Shaping a minibinder against a PBP domain-containing protein

The surface our binder covers is made of two helical stretches and their neighbouring loops, with several arginines set among hydrophobic and polar side chains. It belongs to a PBP domain-containing protein from Methylogaea oryzae. The binder has 76 residues and meets it through helices 1 and 3.

Target sequence: MPSAATDATPSKNRRIAGFARALVLSGTLFFSATASADADNIAVVARAQEHANPALSRNTLQAIFGMRLRTWPNGSAIKVFVLPDNHPAHIAFCKQVLRVFPHEMRNAWDRLVFSGTGQAPIEVATEEEMRAKIAAMPGAIGYLPNVMTGDAIAVIPIK

Starting binder: METAEEEIEKLGRRGFLLLNQAESGELSKEEAEEELRAINEEYERLVEEFKDDPEAQEDLAYVKLFAEFVEEVLSQ

Predicted complex (target, then binder):
Amino acid sequence: MPSAATDATPSKNRRIAGFARALVLSGTLFFSATASADADNIAVVARAQEHANPALSRNTLQAIFGMRLRTWPNGSAIKVFVLPDNHPAHIAFCKQVLRVFPHEMRNAWDRLVFSGTGQAPIEVATEEEMRAKIAAMPGAIGYLPNVMTGDAIAVIPIK
Amino acid sequence: METAEEEIEKLGRRGFLLLNQAESGELSKEEAEEELRAINEEYERLVEEFKDDPEAQEDLAYVKLFAEFVEEVLSQ
Repeated sequence: MPSAATDATPSKNRRIAGFARALVLSGTLFFSATASADADNIAVVARAQEHANPALSRNTLQAIFGMRLRTWPNGSAIKVFVLPDNHPAHIAFCKQVLRVFPHEMRNAWDRLVFSGTGQAPIEVATEEEMRAKIAAMPGAIGYLPNVMTGDAIAVIPIK
Repeated sequence: METAEEEIEKLGRRGFLLLNQAESGELSKEEAEEELRAINEEYERLVEEFKDDPEAQEDLAYVKLFAEFVEEVLSQ
């Protein structure tokens, strides 16, 4: 029985387009938010753009979050946001991504401010506020634990 | 066996930390100059070792950036 017009070249598979693909998933996602508190992966996040953000090296991130690099390659200002020094995600970001202790970052910022040669990053109190600031502000960069990609924020890969 | 990325990241972090130490006065000028010299020597070695790796050269530019800030601090 050979000659099946096994052709499933109908251009669209309606199975996926049919239904419920968003609603069911949204309910399930909320359920797993706390259950997936496994190893904290800190992601560097920026405002979503039409094309992917290029990967950044740890040296570049040290320069950015150390407030020594102040413009993106296109000339726009970098807006750096951080969580409070004692916030678990901040501590993890410093250790895992920047590979420095949190007090070393605070010391760097305090020196810039005291000497009048620069500014500290903008502090946000919560992860929700971080997400909102990143989504709303052009040129923004920050970090979040366990981030889910969305329309307004994107993960910057680390190389 | 360290990759180019790992070697350059280590050197850049060393430079960033030196900058903090020099700015805080935690190191004497002589101590900071000695560490800066060591960083610059390793920088030159890595520039030559990875001369055919454009991504490594771009990343090495940040090591140089940190070293230049240290030089500025120490020139006071």

However plausible they sound, all the structures and binding effects here are computed, not measured.

1. Q21R in the binder is expected to raise affinity for the target greatly. Neither glutamine nor arginine makes a steady target contact from this helix 1 position, so the contacts leave the gain unexplained. This candidate becomes the running best.

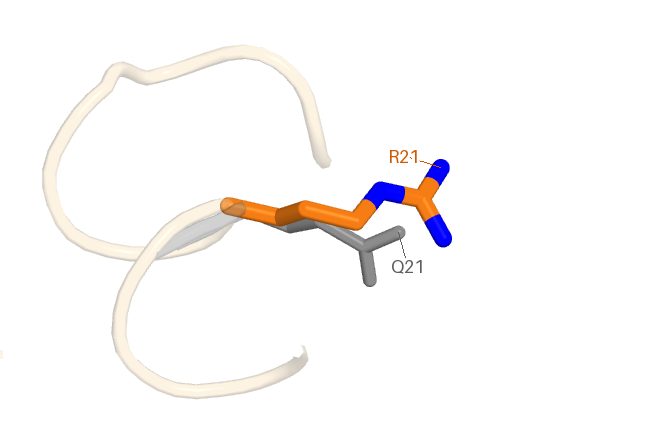
Q21R, with no target residue near enough to draw; close-ups show old side chains in gray, new ones in orange and target residues in blue. The close-ups each come from a single predicted structure, whose polar contacts are dashed; some don't hold up in repeat predictions, and the text doesn't count them.

2. The way I see it, E23I with Y62F is a large predicted loss for binding. In the running best, Glu23 on helix 1 forms a salt bridge with target Arg68, and Tyr62 on helix 3 rests against target Asn59, Thr60, Ala63 and Leu69. The candidate has no reliable pose, and we cannot yet apportion blame.

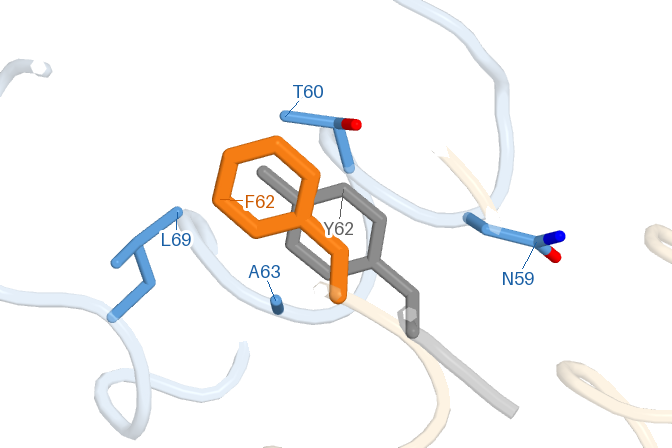
Y62F beside target Asn59, Thr60, Ala63 and Leu69.

3. The L19F change seems to hurt predicted binding badly. Leu19 on helix 1 lies against target Arg68, whereas the phenylalanine version cannot be placed with confidence. Perhaps a rigid ring fits poorly there.

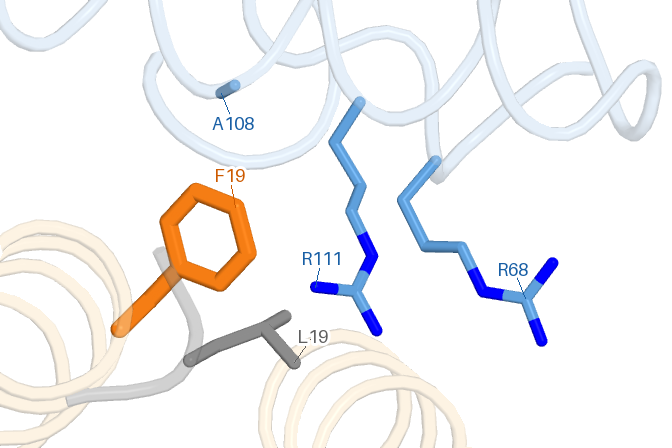
L19F with target Arg68, Ala108 and Arg111.

4. With G12A and L65A, the binder is predicted to fall far short of the running best. Gly12 on helix 1 only grazes target Asn59 and Gln62, as Leu65 on helix 3 does target Ala63. No dependable pose emerges. The added methyl might crowd the interface, or the lost leucine might loosen the binder, but neither mutation is isolated.

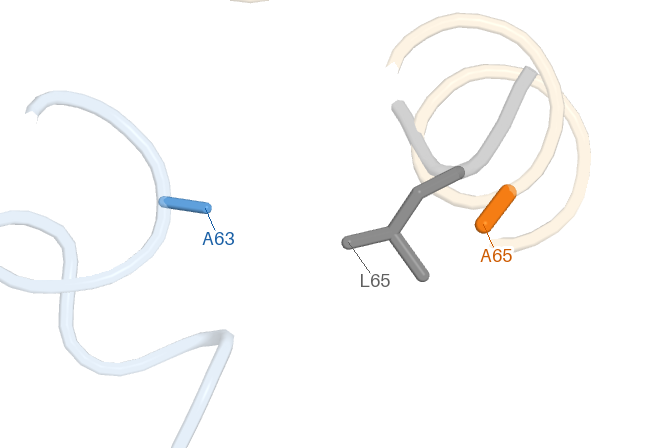
L65A near target Ala63, overlaid on the earlier pose.

5. There is reason to expect that Y62F alone makes binding much weaker. Tyrosine's packing on target Asn59, Thr60, Ala63 and Leu69 gives way to an uncertain pose. Only a hydroxyl is removed, and it has no evident hydrogen bond to the target, so the cause is unclear.

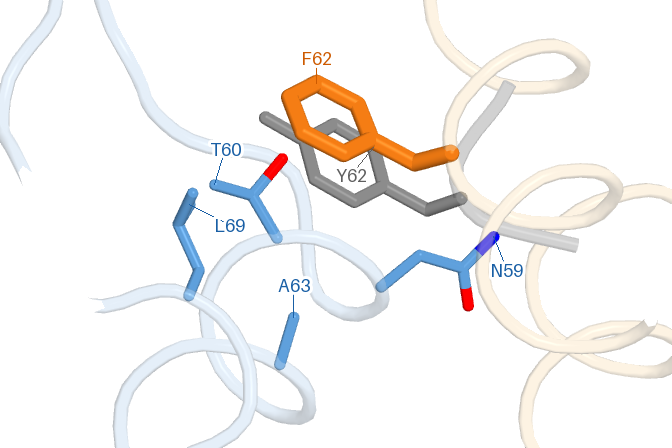
Y62F on the earlier pose, with target Asn59, Thr60, Ala63 and Leu69.

6. Following E23I alone, predicted affinity drops far below that of the running best. Isoleucine cannot keep the salt bridge to target Arg68, and no trustworthy pose remains, suggesting that this version of the binder relies on the charge pair. Either mutation in candidate 2 is thus damaging by itself.

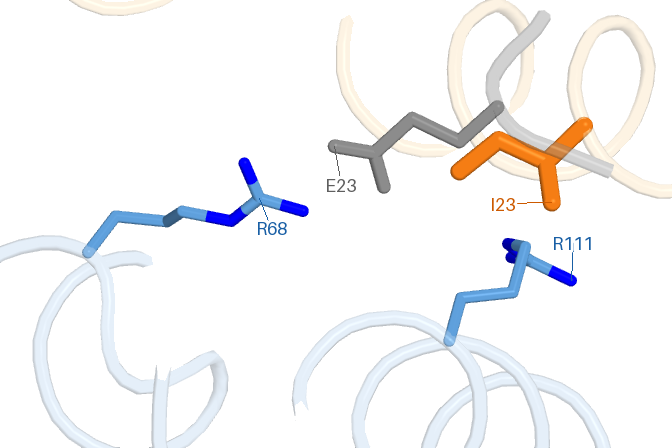
E23I on the earlier pose, with target Arg68 and Arg111.

7. Y62L is expected to raise affinity. Leucine keeps target Asn59 and Thr60 but gives up Ala63 and Leu69. The pose shifts, and binder Asn20 regains a hydrogen bond to the backbone of target Glu104. Since leucine also lacks a hydroxyl, that group is dispensable; a smaller side chain may let the binder settle better. The running best now carries Q21R and Y62L.

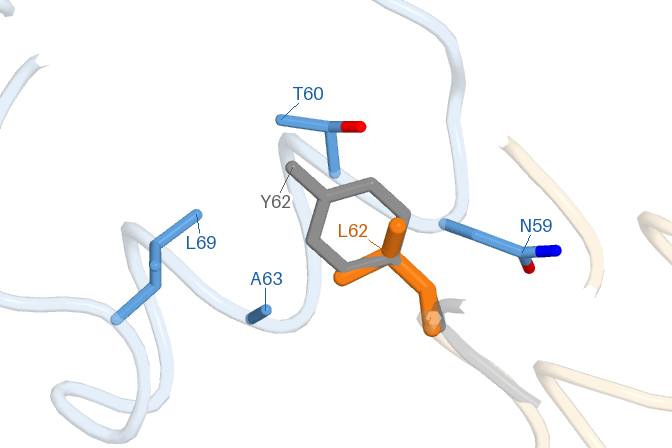
Y62L among target Asn59, Thr60, Ala63 and Leu69.

8. I read E9W as a large loss for predicted binding. Glu9 on helix 1 touches target Arg58 and forms a salt bridge with Arg99. Tryptophan contacts both, plus Gln62, but offers no charge. As the binder moves, its Arg13 and Leu17 leave target Val100, and Leu17 also leaves Glu104. Local packing apparently cannot repay these losses.

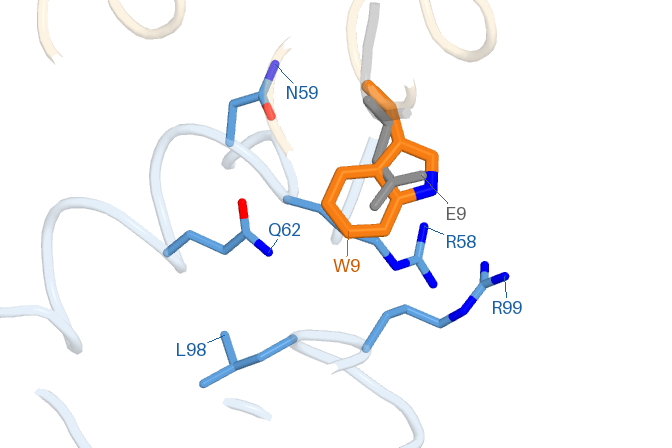
E9W with target Arg58, Gln62 and Arg99.

9. The F16L and F69M pair seems to hurt severely in the prediction. Phe16 on helix 1 nestles against target Gln62, Gly66, Val100 and Met105, while Phe69 on helix 3 leans on Arg68. Without the two rings, no convincing pose is found. Lost hydrophobic surface is a likely cause, though either site could be responsible.

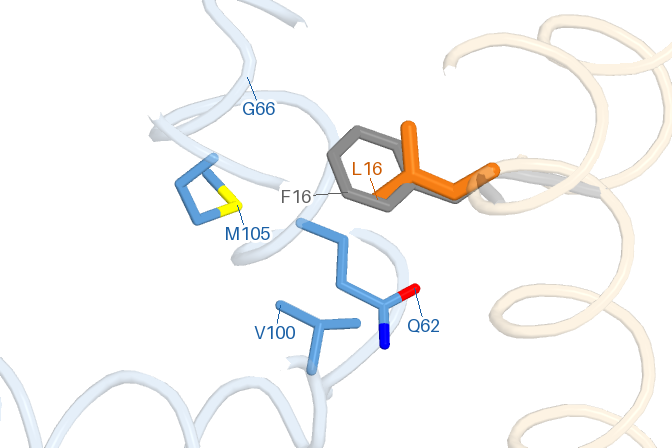
F16L on the earlier pose, with target Gln62, Gly66, Val100 and Met105.

10. Carrying E23R and F69L, the binder is modelled as greatly underperforming the running best. Glu23 pairs with target Arg68 and meets Arg111 through packing and a backbone hydrogen bond; Phe69 also touches Arg68. The new pose is unresolved. An arginine facing two arginines may be repelled, but the lost ring could matter too.

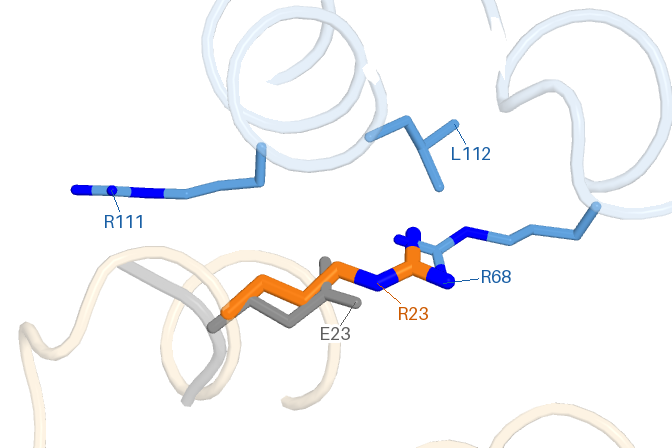
E23R on the earlier pose, with target Arg68, Arg111 and Leu112.

11. We have reason to expect much weaker binding from E9I. Isoleucine cannot form glutamate's salt bridge with target Arg99, and the binder has no settled placement. Two quite different uncharged replacements have now fared badly, which points to a need for the negative charge.

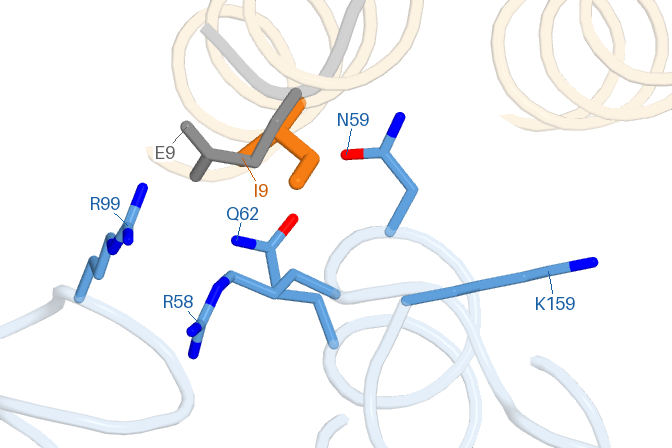
E9I on the earlier pose, with target Arg58, Gln62 and Arg99.

12. With L19F, now on the Y62L background, computed affinity decreases sharply. Phenylalanine lies against target Arg68 as leucine does, but the binder shifts and its Asn20 loses the hydrogen bond to the backbone of target Glu104. The ring gains no new partner and may disturb its neighbour.

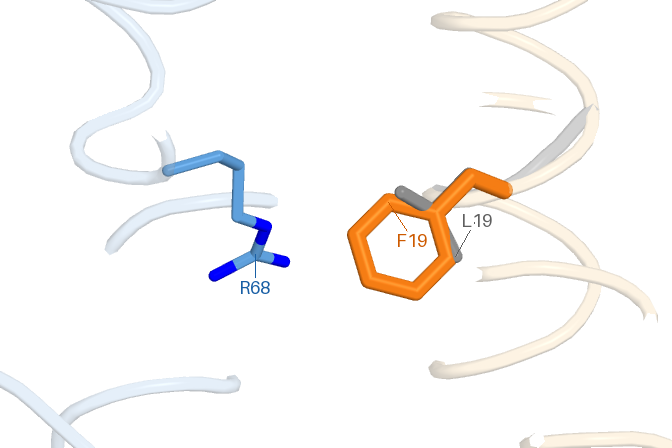
L19F beside target Arg68, with the old binder overlaid on the new pose.

13. N20M is expected to lower affinity. This helix 1 position trades its hydrogen bond to the backbone of target Glu104 for packing on Ala108. In the shifted pose, binder Glu9 gains a salt bridge with target Arg58, and binder Arg13 moves away from the like charge of Arg99. However, Arg13 also leaves target Val100, binder Ile8 loses its backbone hydrogen bond to target Asn59, and binder Glu26 approaches the like-charged target Glu104. Methionine's modest packing probably cannot cover these costs.

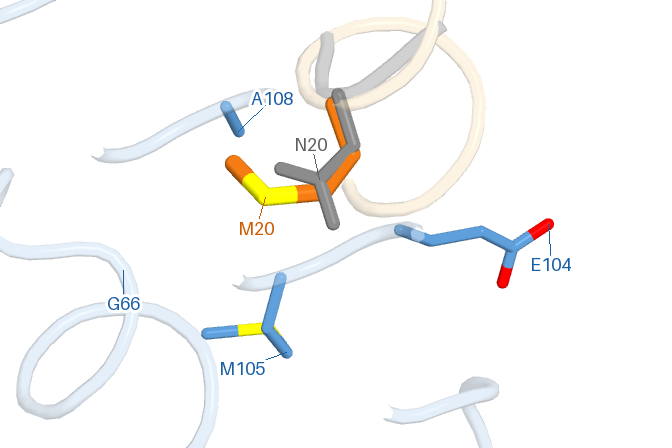
N20M with target Glu104, Met105 and Ala108, the old binder overlaid on the new pose.

14. To my eye, S24P with D59T is a heavy predicted loss. Ser24 on helix 1 just brushes target Arg111, while Asp59 on helix 3 hydrogen-bonds to target Ser57 and Asn59. No reliable pose survives. Proline can disrupt a helix and threonine lacks the carboxylate, so both are suspects.

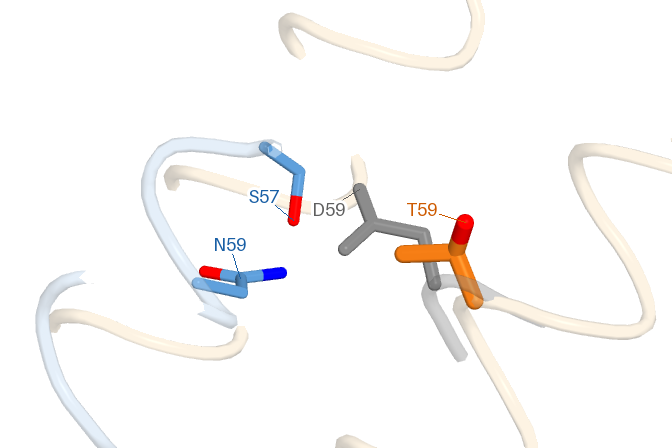
D59T on the earlier pose, with target Ser57 and Asn59.

15. The L17Y and L19H changes seem to hurt modelled binding greatly. On helix 1, Tyr17 keeps leucine's contacts with target Val100 and Glu104 and adds a hydrogen bond to the Phe101 backbone. His19 still touches target Arg68 and now hydrogen-bonds to it, and binder Asn20 gains a hydrogen bond to target Glu104. Yet the pose moves, taking binder Phe16 off target Gln62 and Gly66. That packing may be worth more than the new polar bonds.

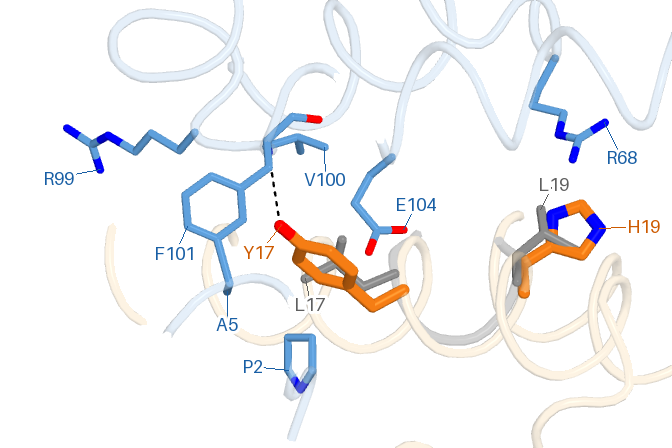
L17Y and L19H with target Arg68, Val100, Phe101 and Glu104.

16. With D59T alone, the binder is predicted to trail the running best by far. Aspartate's hydrogen bonds to target Ser57 and Asn59 give way to an indeterminate pose. Short, branched threonine probably cannot reproduce them. This mutation suffices to explain candidate 14, leaving the effect of S24P unknown.

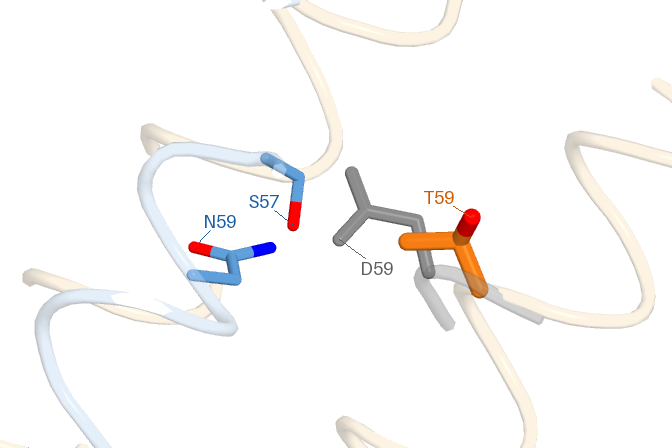
D59T alone, overlaid on the earlier pose beside target Ser57 and Asn59.

17. There is reason to expect that N20L with E23I makes binding stronger. Leu20 exchanges asparagine's hydrogen bond for packing on target Val100, Glu104, Met105 and Ala108. Ile23 gives up the Arg68 salt bridge and the backbone hydrogen bond to Arg111, and lies against target Ala108, Arg111 and Leu112. As the pose shifts, binder Glu9 pairs with target Arg58, binder Arg13 hydrogen-bonds to the target Arg99 backbone, and binder Ser24 reaches target Asn107. Binder Arg13 and Leu17 lose target Val100 and Glu104, respectively. The two new side chains plausibly form one hydrophobic patch, which could explain the contrast with candidate 6. However, Y62L has arrived since then, and N20L is never tried alone. Both mutations are kept.

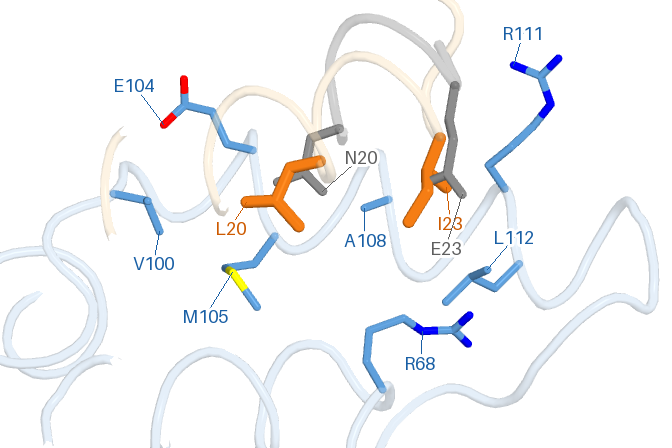
N20L and E23I with target Val100, Glu104, Met105, Ala108, Arg111 and Leu112.

The best design overall is candidate 17, carrying N20L, Q21R, E23I and Y62L. It is predicted to bind far better than the start, with a confidently modelled interface in which its Arg21 now forms a salt bridge with target Glu104.

Final binder: METAEEEIEKLGRRGFLLLLRAISGELSKEEAEEELRAINEEYERLVEEFKDDPEAQEDLALVKLFAEFVEEVLSQ

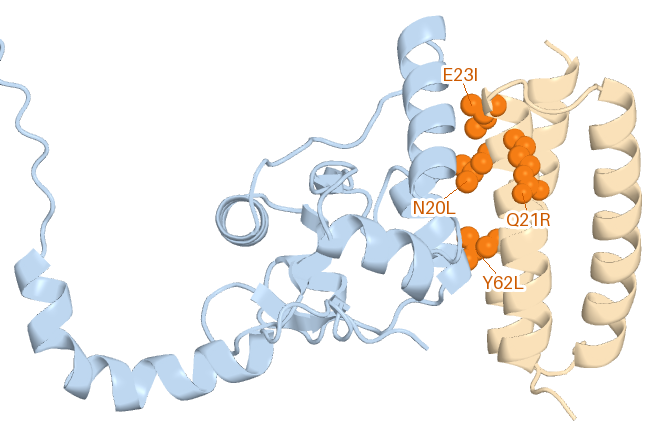
The final complex, with the target pale blue, the binder pale orange and side chains that differ from the start as orange spheres.

What does this target want? The predictions favor a hydrophobic face on helix 1, with binder Phe16, Leu17, Leu20 and Ile23 covering target Val100, Met105, Ala108 and Leu112. Around it, they favor an acidic binder residue 9 near target Arg58 and Arg99, arginine at binder position 21, and binder Asp59 bonded to target Ser57 and Asn59. Leucine is preferred at binder position 62, against target Asn59 and Thr60, and at 19, against target Arg68. Binder Phe66 and Phe69 complete the helix 3 contact, though neither is tested alone.

The predictions argue against phenylalanine at binder positions 19 or 62, hydrophobic replacements at 9, methionine at 20 and threonine at 59. They support giving up the Glu23 salt bridge only in the company of Leu20 and Leu62.